Scientist: A tryptophan flanked by acidic side chains marks this site on Imm6, an immunity protein from Clostridium.

The target sequence is: MIIKLDGICENGKAAVALIMSEITLNSIEQHNTEYKFCRDAIDMCWEWLEGGNVNKYEICSLIANDNKCLADITSNTEDDKLGNKYGTIMISVSYVAWQAYNKENNYHYPQYLEIIDDEYLVELIKDLIEIDKFITEEI

The starting 72-residue minibinder is: MVIRSLVEIILDLIIVYFPNRGEDDDERDDWVDLLLEYLFSGDMSPEEEKEVAADLRRYFRERIEEHERRRR

Folding the sequences together gives this model.
Amino acid sequence: MIIKLDGICENGKAAVALIMSEITLNSIEQHNTEYKFCRDAIDMCWEWLEGGNVNKYEICSLIANDNKCLADITSNTEDDKLGNKYGTIMISVSYVAWQAYNKENNYHYPQYLEIIDDEYLVELIKDLIEIDKFITEEI
Amino acid sequence: MVIRSLVEIILDLIIVYFPNRGEDDDERDDWVDLLLEYLFSGDMSPEEEKEVAADLRRYFRERIEEHERRRR
């Protein structure tokens, strides 16, 4: 499938990433230990998109820091399927952080954002489409 | 058109992955379709963009909360 983002405004692209993260989070049972952190991370990104008092550094701290972060959650999760879901949320949050830097015309990204571009967003969408085909076939 | 194609893809994903089937789901789907089209086009003021984003966030929170209430 060909997915093109030409003509979509940058805030719209950030919203797509957050929607993909909402879909992914909904597939994680709420009693999972890391669910709340993921929920809070996605909510902080929404606050940024809504013009709230959230800056790009706070979004980046969700991805990588010395305390609790998505990079550690993803790497420490032994179950491959659950780890991939946390990884998907991490990529979505990374995309939002990348957009936050771009909005300020700040292109001095932290190392882990240097590889982010619109192709990552396209890949998020493709991954969820493939899961949808599998679920649709069971109906 | 890229915008309409993406809106249809995203809305289809939302419909499949959020298992809430209430009486007004068709109206909510139409409403979300409109929000996505406006947000993707960017043909609105910065204040309007923030309001659309807030509406999308609230939509997902409401869908998730409805699902959890039905499970209880």

How do they meet?

Colleague: The structures and binding effects here are all computed, not measured. Binder helix 3 crosses target Trp46 and its acidic neighbours, while helix 1 lies along a hydrophobic surface that includes target Ile19, Met20 and Leu128. Each variant is compared with its parent, the best design so far.

Scientist: What do Y17H, Y38I and P46E do?

Colleague: Predicted affinity stays about level. In helix 1, histidine keeps the tyrosine's contacts with target Ile23 and Asn26 but loses Leu128, Asp132 and Ile135. New packing by binder Ile9 and Ile10 may compensate. Positions 38 and 46 make no lasting contact before or after.

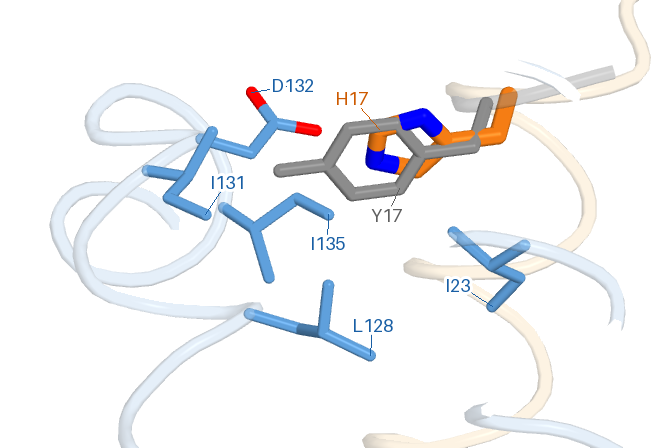
Y17H near target Ile23, Leu128 and Asp132, with the old side chain gray, the new orange and target residues blue. Dashes in these pictures mark polar contacts in a single prediction; some don't hold up in repeat predictions, and the text doesn't count them.

Scientist: And L13M, F40L and A54D?

Colleague: Predicted affinity decreases sharply, with no reliable pose. In the parent, Leu13 rests against target Met20, Leu128 and Ile129, and Phe40 against target Ile8, Gly12 and Val16. Altered packing could hurt, as could an aspartate beside target Glu50.

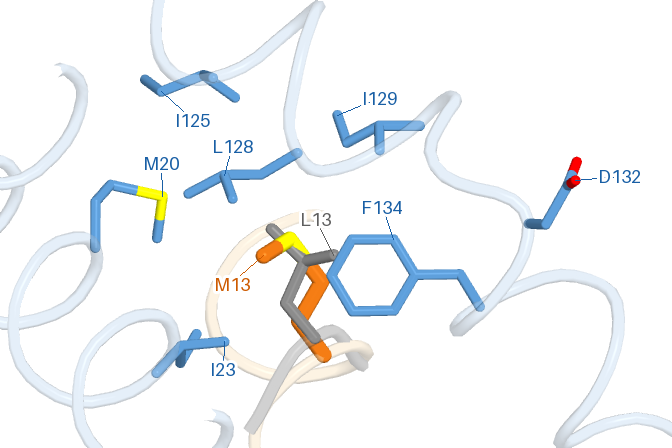
L13M among target Met20, Leu128 and Ile129.

Scientist: What about V2S, F40D and F60L?

Colleague: Predicted affinity increases, and this becomes the parent. Ser2 and Asp40 give up their predecessors' packing around target Ile8, while Leu60 still meets target Ile19 and Glu22. Binder Tyr38 now settles against target Asn11 and Gly12, and binder Met1 against target Ile3. That rearrangement may outweigh the losses, but no single mutation can be credited.

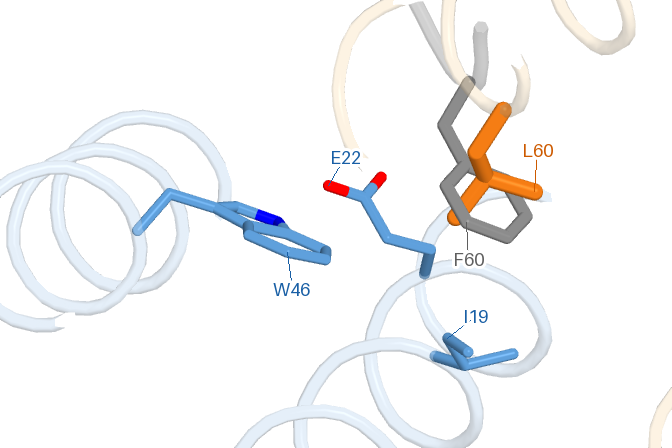
F60L beside target Ile19, Glu22 and Trp46.

Scientist: How do G22P, K50Q and E68R fare?

Colleague: There is little change in predicted affinity. Loop position 22 stays off the interface, and Gln50 lies against target Glu50 and Gly51 as lysine does. Arg68 keeps a hydrogen bond to target Asn26 and adds one to Tyr35, without evident net benefit.

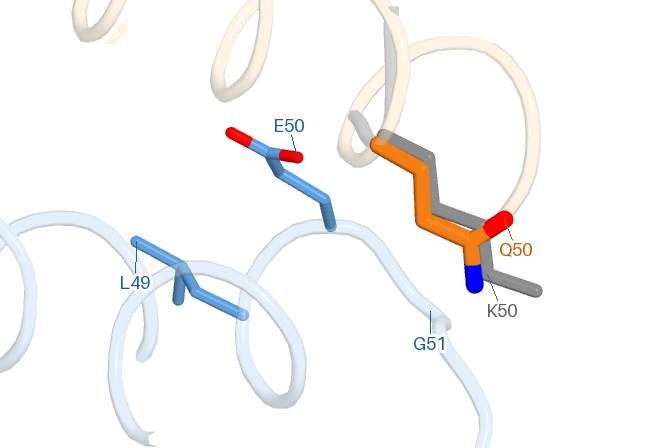
K50Q beside target Leu49, Glu50 and Gly51.

Scientist: What follows from I10V, Y38I and K50Q?

Colleague: A large decrease in predicted affinity, and the binder cannot be placed confidently. Valine shortens a side chain that reaches target Ile19 and Ile125, and isoleucine removes the ring covering target Asn11, Gly12, Ala15 and Leu49. Y38I is tolerated in the first variant, but there the tyrosine has no steady contact to lose.

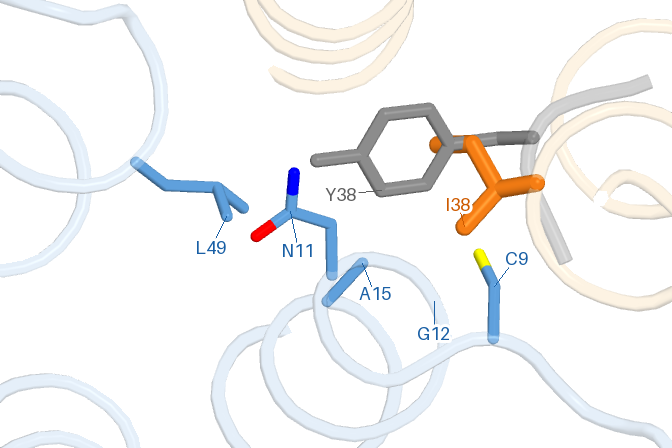
Y38I near target Asn11, Gly12, Ala15 and Leu49.

Scientist: And L6W, F18L and R71K?

Colleague: Predicted affinity decreases steeply, leaving no dependable pose. Tryptophan may be too bulky where binder Leu6 meets target Ile8, and leucine replaces a ring lying on target Ile23 and Asn26. The parent's Arg71 only grazes the target.

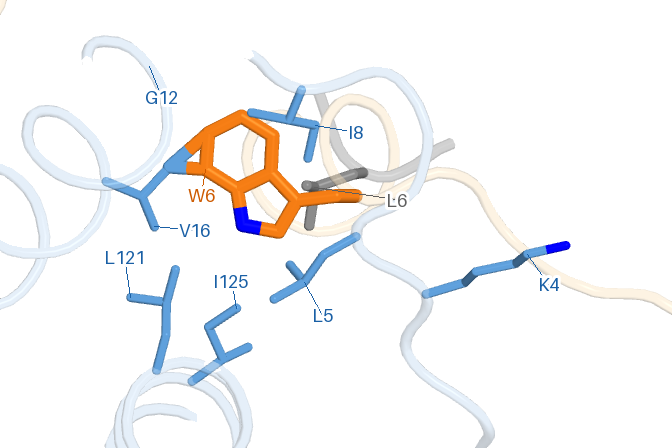
L6W near target Leu5, Ile8 and Ile125.

Scientist: What happens with M1F, V16S and Y38R?

Colleague: They greatly decrease predicted affinity, and the binding mode is uncertain. Arginine puts a flexible, charged group where Tyr38 covers a largely nonpolar target patch, a plausible cost. The other mutations could disturb packing on target Ile3, Asp132 and Ile135.

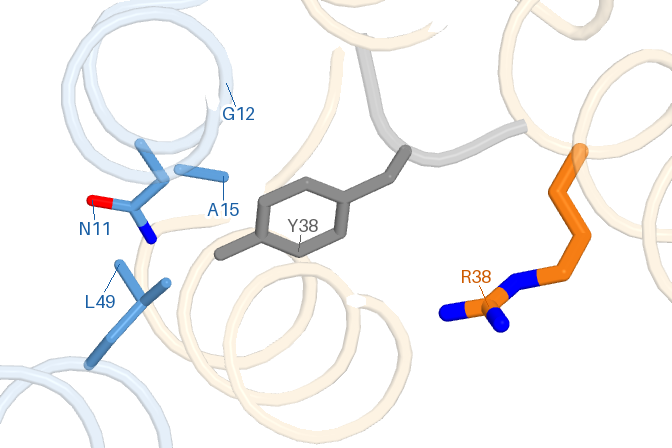
Y38R overlaid on the parent's pose, near target Asn11, Gly12 and Leu49.

Scientist: How about L6P, R28Y and E49R?

Colleague: Predicted affinity decreases heavily, with no trustworthy complex. Proline lacks a backbone amide hydrogen and may distort helix 1 beside target Ile8. Arginine replaces a glutamate that hydrogen-bonds to target Asn11, while position 28 has no stable contact in the parent.

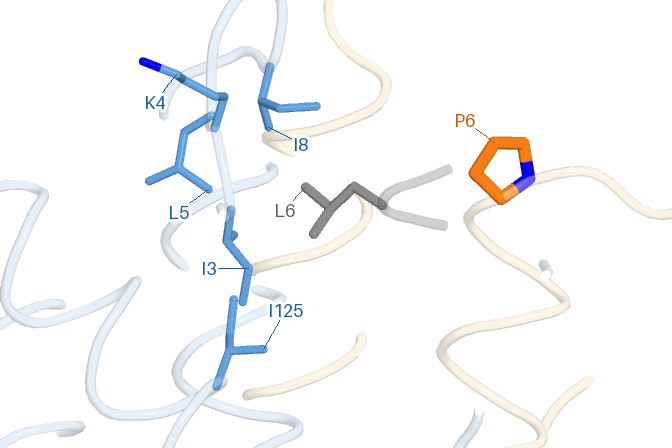
L6P overlaid on the parent's pose, near target Leu5 and Ile8.

Scientist: And Y17H, F18I and K50R?

Colleague: Predicted affinity is essentially unchanged. His17 retains the hydrogen bond to target Leu128's backbone, Ile18 still touches target Ile23, and Arg50 stays against target Glu50. Binder His67 and Arg71 take over hydrogen bonding to target Asn26 from binder Glu68, perhaps balancing the losses.

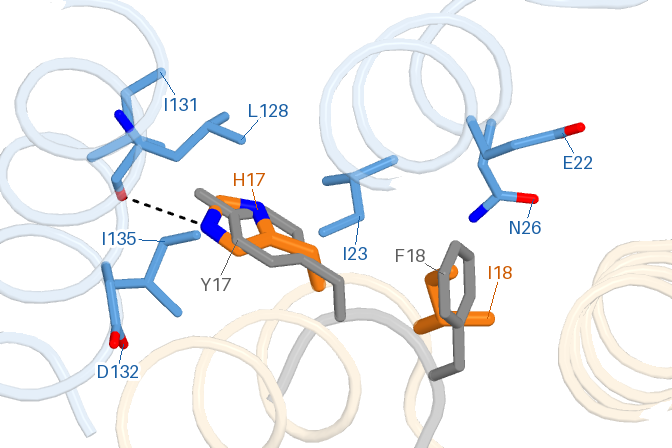
Y17H and F18I near target Ile23, Asn26 and Leu128.

Scientist: What do S5G, R28N and Y38T give?

Colleague: A large decrease in predicted affinity, without a convincing pose. Positions 5 and 28 offer little direct contact, so losing the Tyr38 ring over target Gly12 is a likely cause, though glycine could also loosen helix 1.

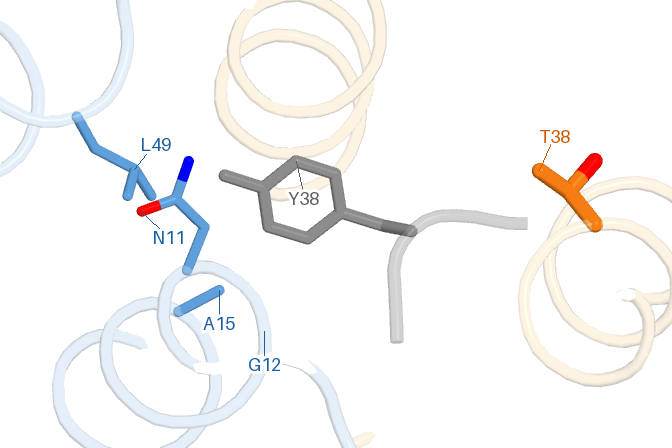
Y38T overlaid on the parent's pose, near target Gly12, Ala15 and Leu49.

Scientist: What about E49Q, K50Q and E68R?

Colleague: These increase predicted affinity, and all three helix 3 mutations enter the parent. Gln49 keeps the hydrogen bond to target Asn11, Gln50 keeps its packing, and Arg68 bonds to target Asn26 and Tyr35 while touching Gln30. K50Q and E68R are neutral alongside G22P, so removing the charge at 49 may suit this acidic target, unless that proline masks a gain.

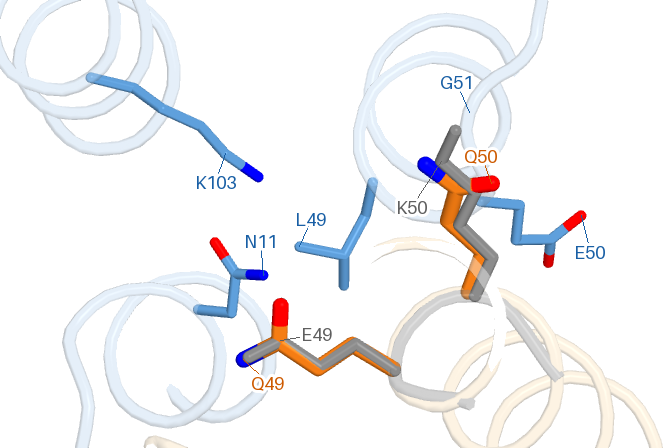
K50Q and E49Q near target Asn11, Glu50 and Gly51.

Scientist: And I9L, V16A and Y17H?

Colleague: Predicted affinity holds roughly steady. Leu9 packs more fully than isoleucine, meeting target Met1, Ile3 and Ile129. This may offset Ala16 merely brushing target Asp132 and His17 keeping only target Ile23.

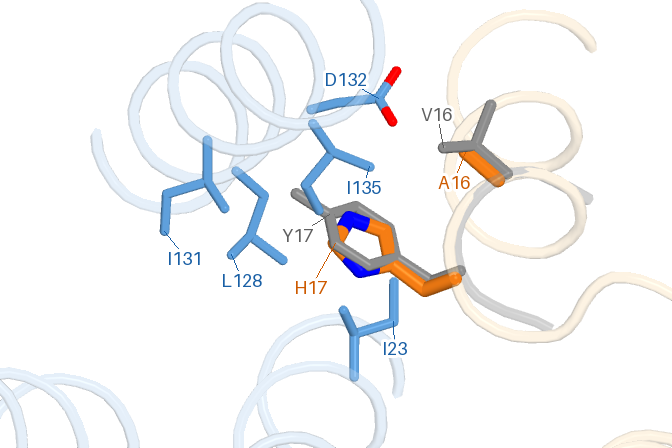
Y17H and V16A near target Ile23, Leu128 and Asp132.

Scientist: What if I9L and Y17H come with S41P?

Colleague: Again, predicted affinity hardly moves. Leu9 and His17 make the same trade. Pro41, in a loop, packs against target Cys9 where serine only skims it, while binder Ile10 and Ile64 lose contact with target Ile125 and Glu22, respectively.

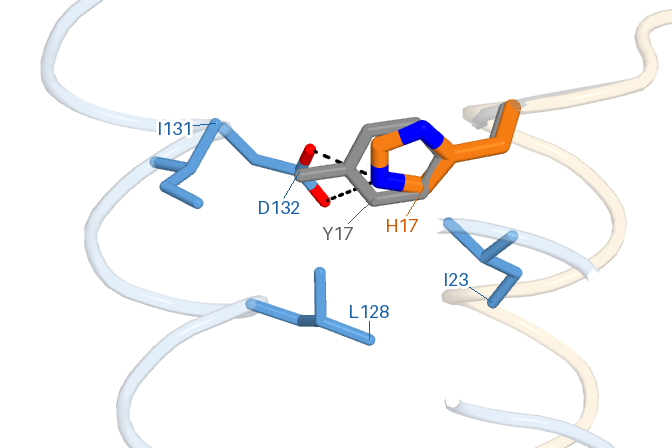
Y17H beside target Ile23, Leu128 and Ile131.

Scientist: How do M1I, F18W and R71A fare?

Colleague: Predicted affinity decreases greatly. None of the new side chains holds a contact, so their predecessors' packing on target Ile3, Ile23 and Asn26 goes, and binder Ile10, Ile14 and Tyr17 lose interactions too. Tryptophan may be too large for the loop position and displace helix 1.

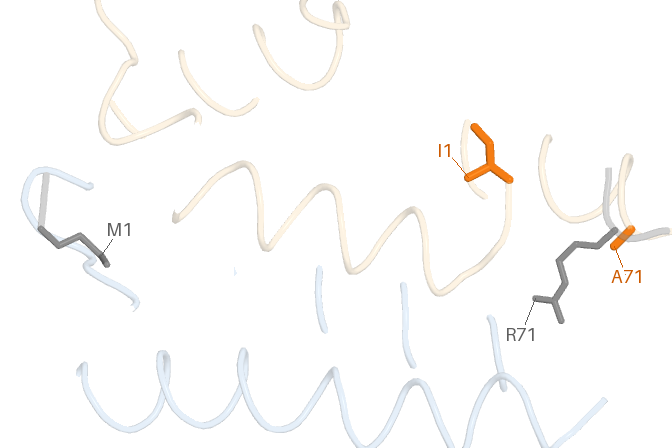
M1I and R71A, with the parent overlaid on the new pose and no target residue near enough to draw.

Scientist: And Y17R, A54T and R68N?

Colleague: They decrease predicted affinity. Arg17 gains a salt bridge to target Asp132, but the shorter Asn68 misses target Tyr35 and Gln30. Thr54 stays against target Glu50, while nearby binder Arg57 loses its bridges to target Asp43 and Glu47. Those losses seem to outweigh the new charge pair.

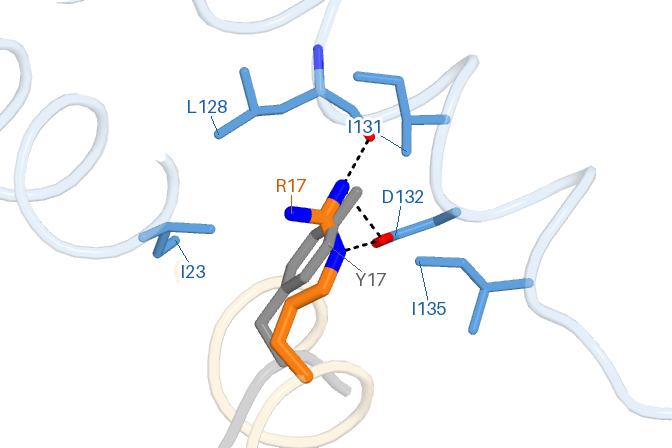
Y17R near target Ile23, Asp132 and Ile135.

Scientist: What comes of L6F, L39I and R68Q?

Colleague: Predicted affinity decreases sharply, although Phe6 touches more of the target, adding Ile3, Leu5, Val16 and Ile125. In helix 2, Ile39 keeps the backbone hydrogen bond to target Cys9 but loses Gly12 and Val16, and binder Gln68 loses target Tyr35. The contacts don't readily explain so large an effect, though the new ring might crowd position 39.

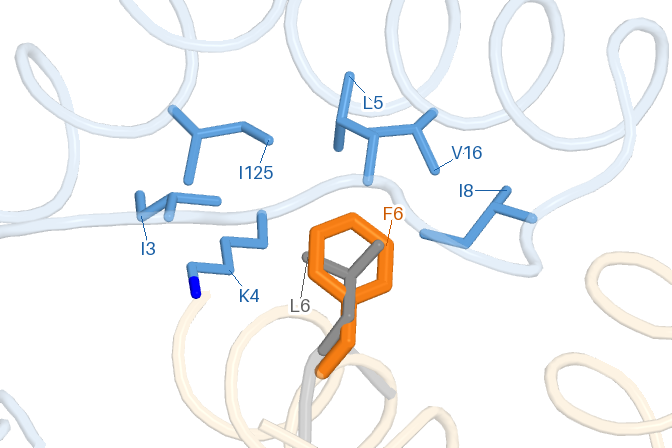
L6F among target Ile3, Ile8, Val16 and Ile125.

Scientist: And I9L, L39Y and R71Q?

Colleague: The result is a decrease in predicted affinity. Tyr39 keeps leucine's contacts and adds a hydrogen bond to target Gly12's backbone, Leu9 meets target Ile129, and Gln71 makes no steady contact. However, binder Ile3, Ile10 and Leu13 lose target Ile8, Ile125 and Met20, respectively. Since I9L is tolerated elsewhere, the bulky tyrosine may be nudging helix 1 aside.

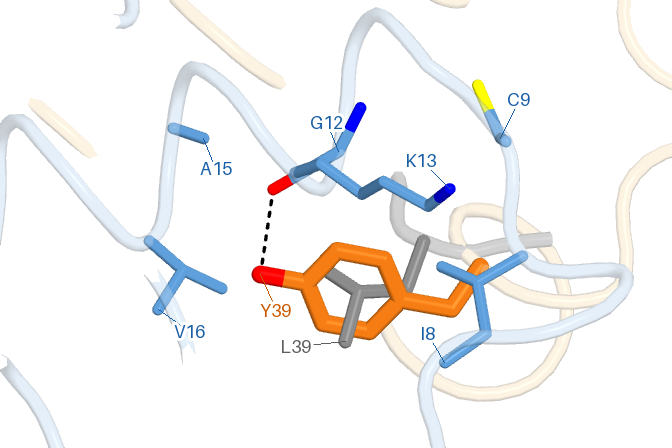
L39Y near target Ile8, Cys9, Gly12 and Val16.

Scientist: What about L13H, L56V and R57Q?

Colleague: Predicted affinity decreases steeply, and no reliable pose emerges. Histidine brings a polar ring to where binder Leu13 nestles among target Met20, Leu128 and Ile129. In helix 3, valine shortens a side chain resting on target Trp46, and neutral glutamine cannot form binder Arg57's salt bridges to target Asp43, Glu47 and Glu50. Any of the three could contribute.

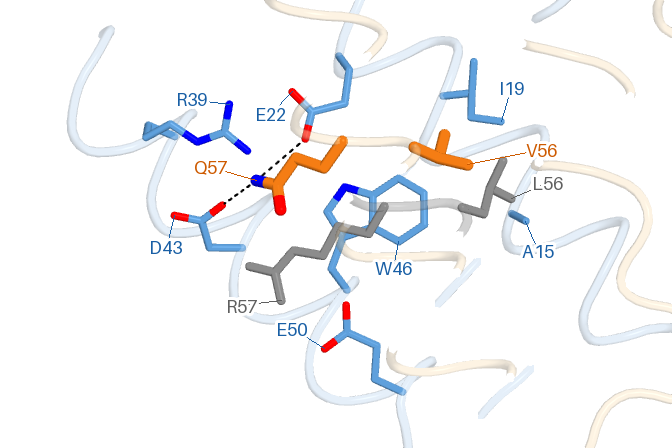
R57Q and L56V near target Asp43, Trp46 and Glu50.

Scientist: Which design comes out best overall?

Colleague: The one carrying V2S, F40D, F60L, E49Q, K50Q and E68R. Its predicted affinity is far above the starting design's, and its modelled interface is confident.

Its sequence is: MSIRSLVEIILDLIIVYFPNRGEDDDERDDWVDLLLEYLDSGDMSPEEQQEVAADLRRYLRERIEEHRRRRR

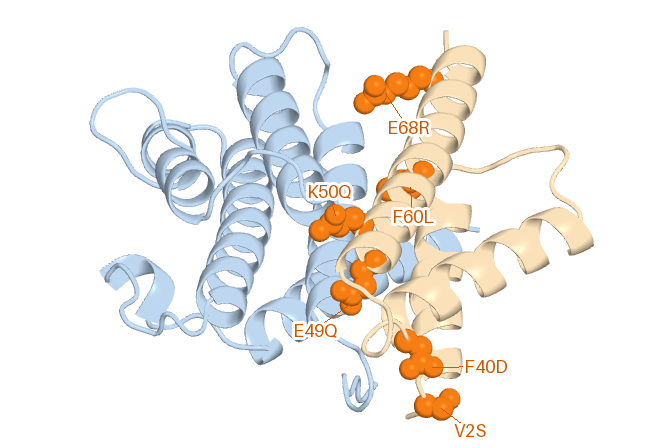
The final complex, with the target pale blue, the binder pale orange and side chains that differ from the start as orange spheres.

Scientist: So what does this target want from a binder?

Colleague: The predictions favor medium-sized aliphatic side chains at binder positions 6, 10, 13 and 39, covering the target's hydrophobic surface from Ile8 to Ile129, with a backbone hydrogen bond from 39 to target Cys9. They favor tyrosine at 38, where the small target residues Gly12 and Ala15 leave room for a ring. Positions 17 and 18 cover target Ile23 and tolerate histidine and isoleucine, respectively.

Along helix 3, the favored design sets Leu56 against target Trp46, Leu60 against target Ile19, and Arg57 among target Asp43, Glu47 and Glu50. It has neutral glutamines at 49 and 50, and a long hydrogen-bond donor at 68 reaching target Asn26 and Tyr35.

Because the mutations come in groups, the cautions are inferences. The predictions argue against bulky rings or proline at 6, tryptophan at 18, reshaping Leu13 or Leu39, removing Tyr38 once it is engaged, and giving up the salt bridges of Arg57. An added contact is a poor trade if it unseats the packing around it.